Recognition of an acylphosphatase loop surface by a nanobody

A protein surface made of loops rich in glycine, proline and alanine poses a particular chemical problem. It offers few large side chains to grip, and its exposed peptide groups must give up water when a partner arrives. The site considered here, on an acylphosphatase from Arthrobacter, was of this kind, and the binder was a nanobody of 124 residues. All structures and binding outcomes described here were predictions, computed rather than measured.

Target sequence: MNSPQSPSGSARDQIRVTARVSGLVQGVGFRYRVMRQALKLGLTGTVINQADGSVAITAEGLPSALDGLMEWVRSPSAPGAVENVEERHSPATGEFNGFDAG

Starting nanobody: EVQLLESGGGEVQPGGSLRLSCAASGFTISDYYMSWYRQAPGKQREWVSIINTGGSTFYAESVKGRFTISRDNAKNTLYLQMSSLRAEDTAVYYCARVDLDGGSAADPDFAEYWGQGTLVTVKP

Structure prediction before any mutation:
Amino acid sequence: MNSPQSPSGSARDQIRVTARVSGLVQGVGFRYRVMRQALKLGLTGTVINQADGSVAITAEGLPSALDGLMEWVRSPSAPGAVENVEERHSPATGEFNGFDAG
Amino acid sequence: EVQLLESGGGEVQPGGSLRLSCAASGFTISDYYMSWYRQAPGKQREWVSIINTGGSTFYAESVKGRFTISRDNAKNTLYLQMSSLRAEDTAVYYCARVDLDGGSAADPDFAEYWGQGTLVTVKP
């Protein structure tokens, strides 16, 4: 009799945050600081400058680690001057091997 | 030698307007991030507004829509046009040259040079 489920990965509780950060967030070291925070929190994904001056963050990992990243992004400690953060949550795809600044 | 000299402060009634000026010497203001900060009595210096080298402008939430930062590159002068002034805007206003490589505009420690300040008083 086979087992009804035998999960082989540890990523079943992981989610994805997709965020768009606007304000003075390009040319101020923002992507580098996001990458460092994300790596410290064990997250994977990307942080990429957008043509309209915003920064796009796609991050995957545990919900608590993602909450930590997004709290920091909204905090007064974030580089530059963040004016708005739009974010969505979705299931993680597992497609990232690390965290890269694009 | 880098110098920043603010002027234009004064006393105004609520809802009034003032224009602050900051004359810069020793450098070209369009080559640097330039910012306004303010300090109310007994409080820490807080960020108000910044203009980047490309001329894009950004504001603290408390002043957005009421204050406008600008510059005149030919006069090497930074401006802050203040309107709809409130009692809580009473402060000494400072012009600053800022380097934000990895730092927050909200942190005055990233300002390299400061002016002497100009007092704005909004009567209650």

Residues were numbered sequentially along each chain, without an antibody numbering scheme. Each step was made on the best design so far, called the reference, and compared with it.

In the starting complex, the binder's Tyr33, in CDR1, lay against the target's Leu24 and Val28 and hydrogen-bonded to the backbone of its Gly27. In CDR2, Ile50 met the target's Leu24, and Phe58 covered its Gly23 and Leu24. From the framework, Trp47 touched the target's Ala81 and Lys64 formed a salt bridge with its Glu83. CDR3 set Leu100 against the target's Val28 and supplied hydrogen bonds from Gly102 through Ala105.

The first step changed serine 104 to tyrosine in CDR3. Per the model, this probably impaired recognition of the target. The serine had hydrogen-bonded to the backbone of the target's Pro76 and Ala78, whereas the variant could not be placed with confidence. Tyrosine carries its hydroxyl much farther from the main chain and presumably could not reach the same partners.

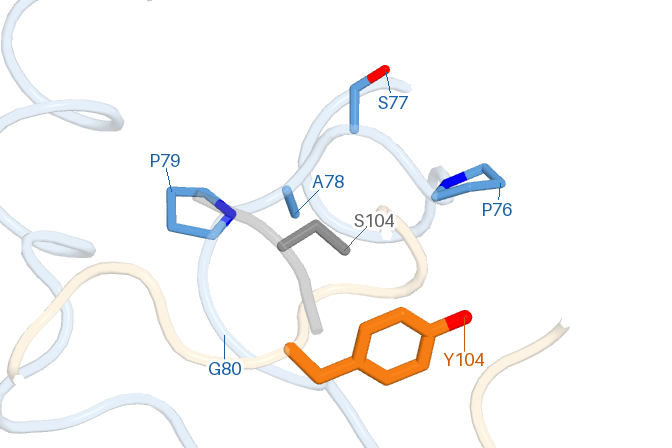
Serine 104 to tyrosine, laid onto the reference pose near the target's Pro76 to Gly80, with the old side chain gray, the new one orange and target residues blue. Here and below, any dashes link polar atoms that lie close in one sampled model; only those that persist from model to model count as bonds in the text.

Changing glycine 102 to tyrosine, also in CDR3, was predicted to render the binder less potent at binding the target. The glycine's backbone had hydrogen-bonded to the target's Arg33 and to the backbone of its Val28. No reliable pose emerged with tyrosine. A ring may have been hard to accommodate at so close an approach, at least with the rest of the loop unchanged.

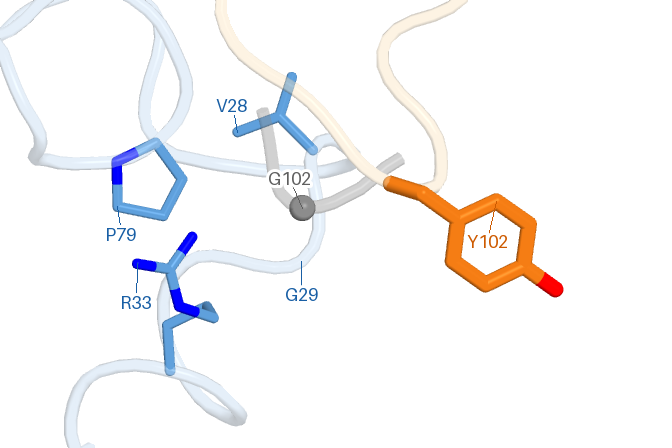
Glycine 102 to tyrosine, laid onto the reference pose beside the target's Val28, Gly29, Arg33 and Pro79.

Next came the neighboring substitution, glycine 103 to valine. The predicted outcome was a loss of affinity. Gly103 had made a main-chain hydrogen bond with the target's Gly80, and the variant's binding geometry was uncertain. Glycine readily adopts backbone angles that are costly for a branched residue, which suggested that valine disturbed the turn.

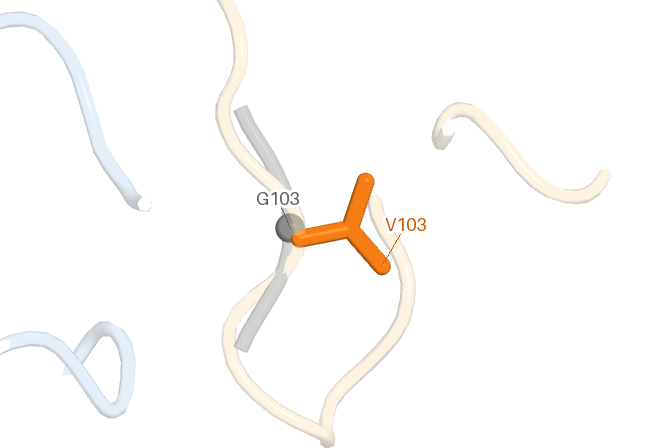
Glycine 103 to valine, with no target residue near enough to be drawn.

A variant combining glycine 102 to aspartate with glycine 103 to valine was set against the reference, and its modelled binding was inferior. No dependable pose replaced the one in which these glycines bonded to the target's Val28, Arg33 and Gly80. An aspartate could in principle pair with that arginine, but nothing showed that it did. Since the valine had been unfavorable alone, the aspartate's own effect remained unknown.

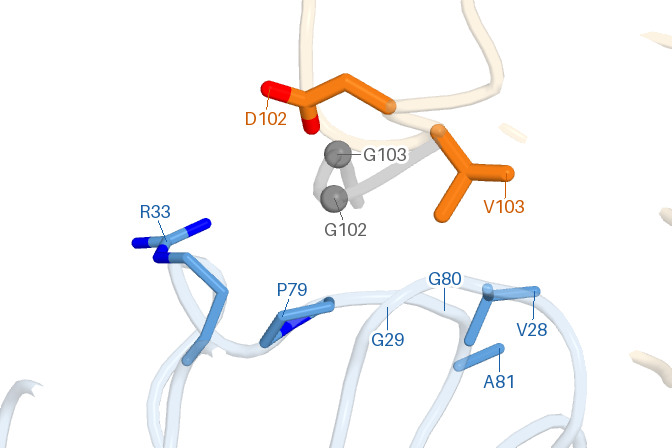
Glycine 102 to aspartate and glycine 103 to valine, laid onto the reference pose near the target's Val28, Arg33 and Gly80.

The glycine 102 to methionine mutant was expected to bind less avidly than the reference. Its placement was unresolved, so the backbone bonds to the target's Val28 and Arg33 could not be confirmed. Methionine is flexible and unbranched, so the difficulty at this position did not appear peculiar to a rigid ring.

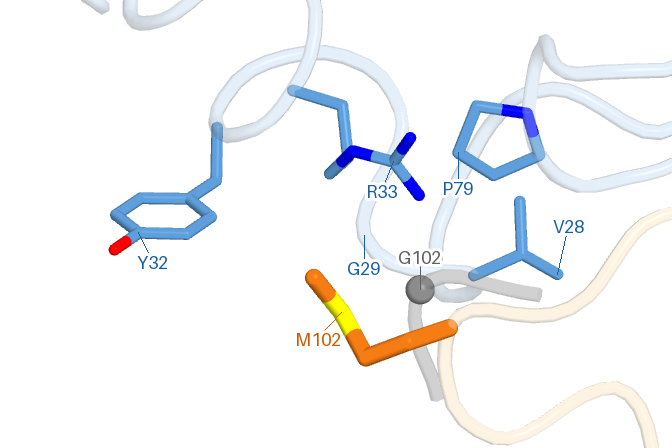
Glycine 102 to methionine, with the target's Val28, Gly29, Tyr32, Arg33 and Pro79.

Following glycine 102 to histidine together with serine 104 to glycine, predicted affinity was roughly maintained. His102 gave up the bonds to the target's Val28 and Arg33 and found no lasting partner, while Gly104 only grazed the target's Ala78, Pro79 and Gly80. The binder's Tyr33 lost its hold on Gly27 and Val28 of the target, and Gly103 lost its bond to the target's Gly80. In exchange, the binder's Ala106 and Asp107 settled against the target's Pro76. The loop seemed to have found a comparable arrangement, perhaps helped by the new glycine. The starting design remained the reference.

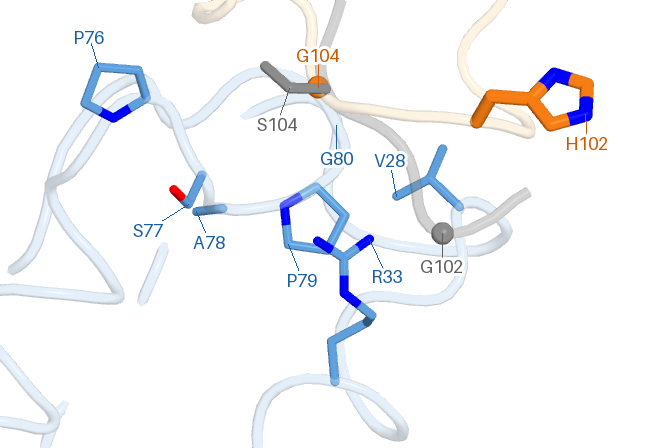
Glycine 102 to histidine and serine 104 to glycine, with the target's Val28, Arg33 and Pro76 to Gly80.

The next step paired phenylalanine 58 to histidine, in CDR2, with alanine 105 to serine, in CDR3. According to the model, this probably weakened recognition. Phe58 had rested on the target's Gly23 and Leu24, and Ala105 had shared a backbone hydrogen bond with its Gly80. The variant gave no trustworthy pose. Both substitutions added polarity and may have raised the cost of shedding water, but their effects could not be separated.

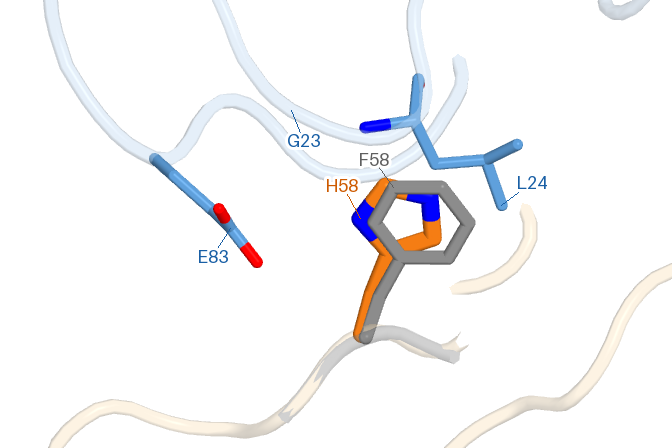
Phenylalanine 58 to histidine, laid onto the reference pose by the target's Gly23, Leu24 and Glu83.

Changing alanine 105 to valine and aspartate 109 to serine, both in CDR3, rendered the binder far more potent in its predicted binding. Val105 kept the backbone bond to the target's Gly80 and also pressed against its Gly80 and Ala81. Such small residues leave room for a compact nonpolar group to lie close to the main chain. Position 109 had no persistent contact before or after. The contacts thus pointed to the valine, although removing a negative charge could also have mattered and neither substitution was tested alone. Both were carried forward in the new reference.

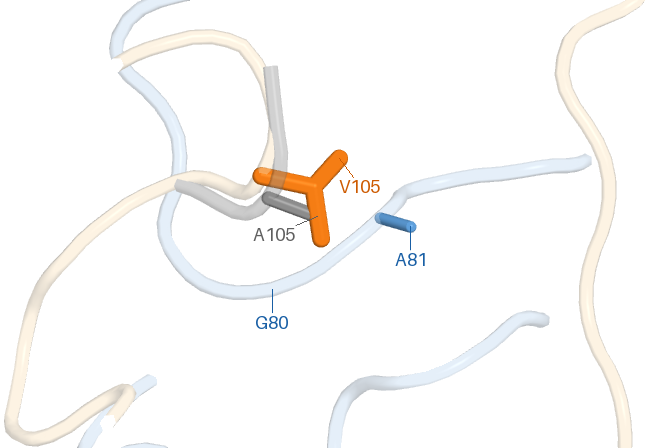
Alanine 105 to valine, with the target's Gly80 and Ala81.

Phenylalanine 58 to histidine was then tried alone, and the predicted outcome was lower affinity. His58 still lay on the target's Gly23 and Leu24, and it added hydrogen bonds to the target's Glu83 and Leu24 backbone. A polar group trades bonds to water for bonds to its partner, and here that trade apparently did not make up for losing the more hydrophobic ring.

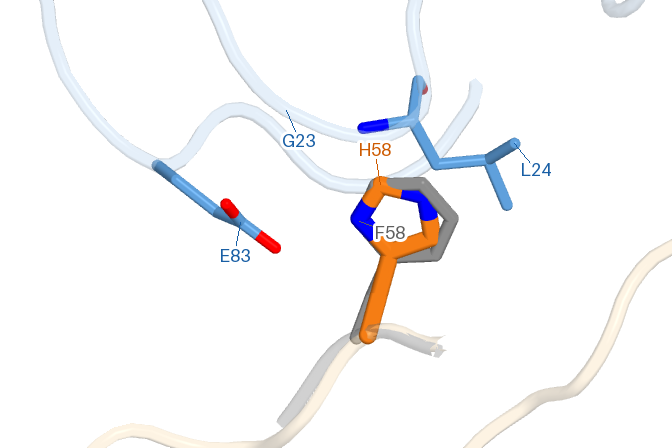
Phenylalanine 58 to histidine, with the target's Gly23, Leu24 and Glu83.

When tyrosine 33 to isoleucine was combined with serine 104 to tyrosine, computed binding was far inferior to that of the reference. There Tyr33 had leaned on the target's Leu24 and Val28, and Ser104 had bonded to its Pro76 and Ala78. The variant had no well-defined pose. Tyrosine at 104 had already been unfavorable, so the isoleucine's share could not be judged.

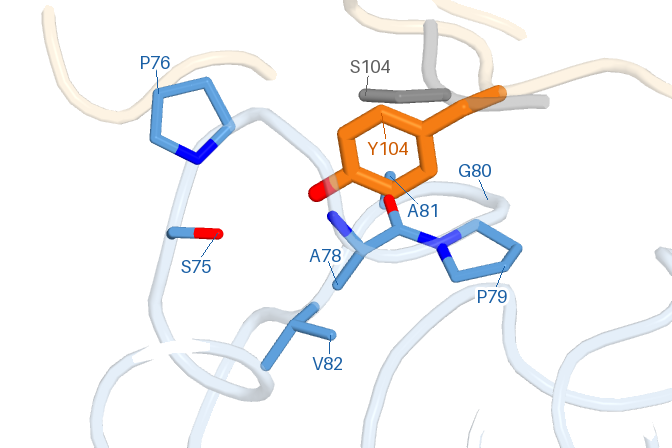
Serine 104 to tyrosine, laid onto the reference pose among target residues including Pro76, Ala78 and Val82.

A mutant carrying tyrosine 33 to threonine and serine 104 to threonine was expected to bind far less avidly than the reference. Thr33 no longer held the target's Leu24 and Val28, whereas Thr104 preserved the bonds to the backbone of its Pro76 and Ala78. The visible loss lay at position 33, but a cost from the extra methyl group at 104 could not be excluded.

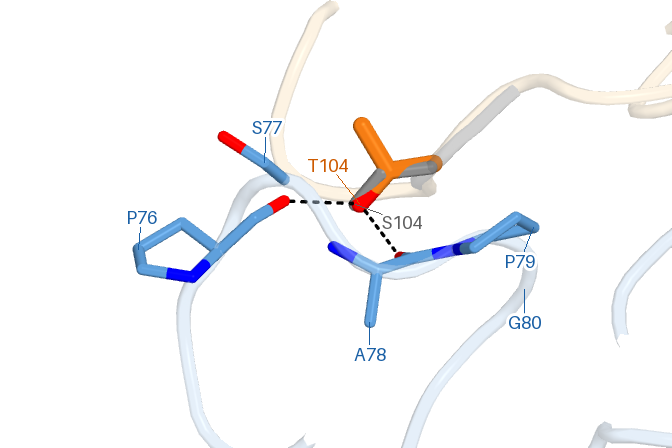
Serine 104 to threonine, with the target's Pro76 to Gly80.

After glycine 103 was changed to threonine, predicted affinity decreased. The main-chain bond to the target's Gly80 survived, so the contacts did not explain the result. Threonine, like valine, branches next to the backbone, and both may have strained a conformation that came easily to glycine.

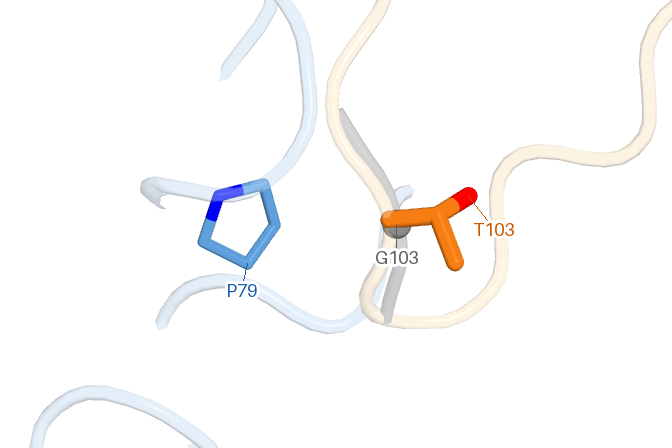
Glycine 103 to threonine, with the target's Pro79.

Per the model, serine 104 to proline probably impaired recognition. The hydrogen bonds to the target's Pro76 and Ala78 gave way to simple contact with its Pro76 and Ser77. Proline has neither a hydroxyl nor an amide hydrogen to offer a backbone carbonyl, and it also constrains the loop. Either property could have contributed.

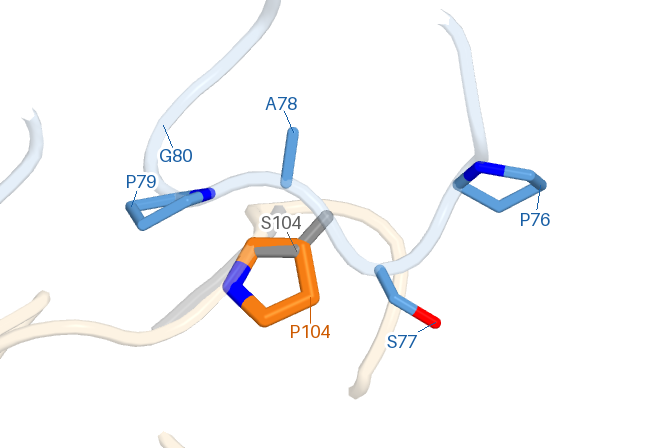
Serine 104 to proline, with the target's Pro76 to Gly80.

Changing tyrosine 33 to proline left the binder less potent in its modelled binding. Contact from this position to the target's Leu24 and Val28 disappeared, although the binder's Phe58 gained contact with the target's Glu83. The cost may have come from withdrawing from this nonpolar patch altogether, or from proline's effect on the CDR1 backbone.

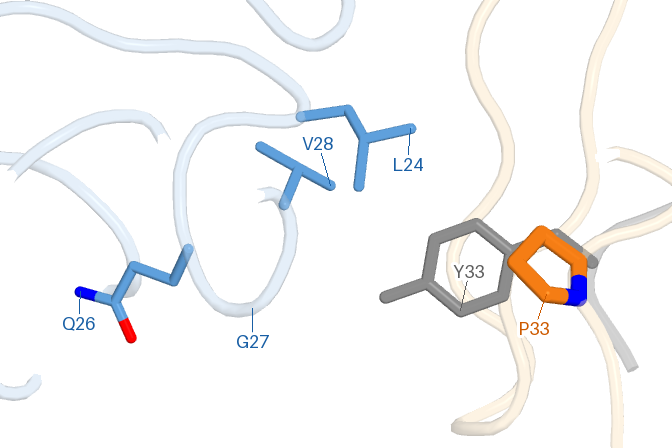
Tyrosine 33 to proline, with the target's Leu24, Gln26, Gly27 and Val28.

For aspartate 101 to asparagine, in CDR3, the predicted outcome was essentially no change in affinity. Either residue merely brushed the target's Val28, which suggested that the charge mattered little at this peripheral position. The substitution was not retained.

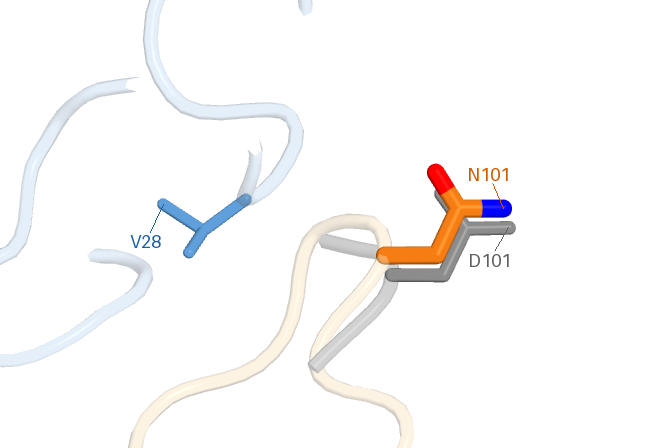
Aspartate 101 to asparagine, with the target's Val28.

The alanine 106 to tyrosine variant was set against the reference, and its computed binding was superior. This CDR3 alanine had scarcely reached the target's Pro76, whereas the tyrosine lay against it. Aromatic rings associate favorably with the ring of proline, a plausible source of the gain. The variant became the reference.

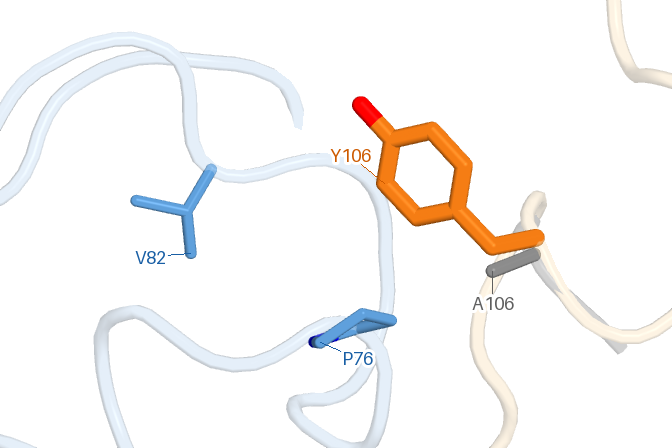
Alanine 106 to tyrosine, with the target's Pro76 and Val82.

The tyrosine 33 to leucine mutant was expected to bind more avidly than the reference. In that reference, Tyr33 had touched the target's Leu24 and Val28 and hydrogen-bonded to its Gly27 backbone, while Leu33 made only glancing contact with Val28. The contacts did not account for the gain. Leucine may have suited the local backbone better than proline or the beta-branched threonine and isoleucine, but this was conjecture. The substitution was carried forward.

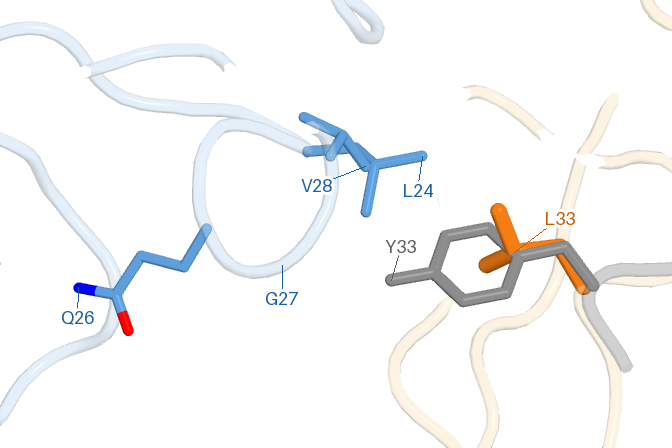
Tyrosine 33 to leucine, with the target's Leu24, Gln26, Gly27 and Val28.

Following valine 105 to tyrosine together with tyrosine 106 to tryptophan, predicted affinity fell sharply. Val105 had fitted against the target's Gly80 and Ala81, and Tyr106 against its Pro76, but the variant could not be reliably positioned. The enlarged neighbors probably exceeded the available space, though neither could be blamed individually.

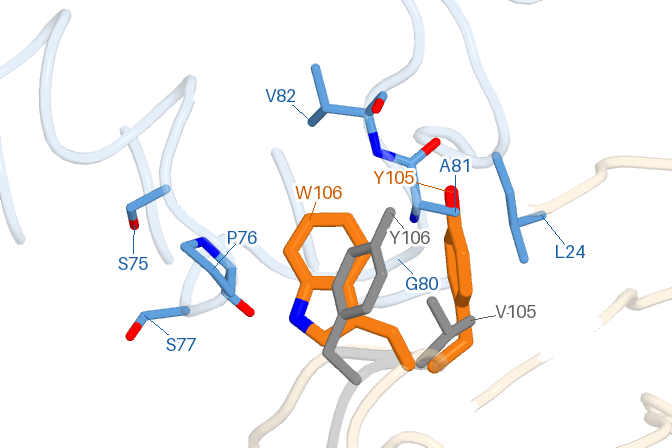
Valine 105 to tyrosine and tyrosine 106 to tryptophan, laid onto the reference pose near the target's Pro76, Gly80 and Ala81.

The best design overall therefore carried tyrosine 33 to leucine, alanine 105 to valine, alanine 106 to tyrosine and aspartate 109 to serine. It was predicted to bind far better than the starting nanobody, and its interface was modelled with confidence.

Final sequence: EVQLLESGGGEVQPGGSLRLSCAASGFTISDYLMSWYRQAPGKQREWVSIINTGGSTFYAESVKGRFTISRDNAKNTLYLQMSSLRAEDTAVYYCARVDLDGGSVYDPSFAEYWGQGTLVTVKP

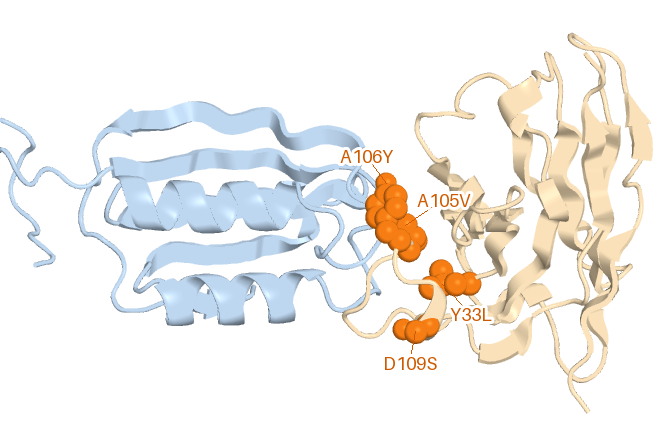
The whole final complex, with the target pale blue, the binder pale orange and the side chains that differ from the start as orange spheres.

Taken together, the predictions favored a binder that followed the target's backbone closely with small residues and placed nonpolar surface alongside them. In CDR3 this meant glycine at 102, bonding to the target's Val28 and Arg33, glycine at 103, bonding to its Gly80, and a small hydrogen-bond donor, serine, at 104 facing its Pro76. A compact valine at 105, introduced along with Ser109, covered the target's Gly80 and Ala81, and an aromatic tyrosine at 106 met its Pro76. Around these, the binder's hydrophobic Trp47, Ile50, Phe58 and Leu100 covered Ala81, Leu24, Gly23 and Val28 of the target. Leucine was preferred at 33 despite its slight contact, and the starting salt bridge from the binder's Lys64 did not feature in the final interface.

The predictions argued against branched residues at 103, tyrosine or proline at 104, proline at 33, and enlarging 105 and 106 together. Bulk at 102 was tolerated only as histidine accompanied by glycine at 104, and then without gain. At 58 they favored keeping the nonpolar ring, even when histidine offered additional hydrogen bonds.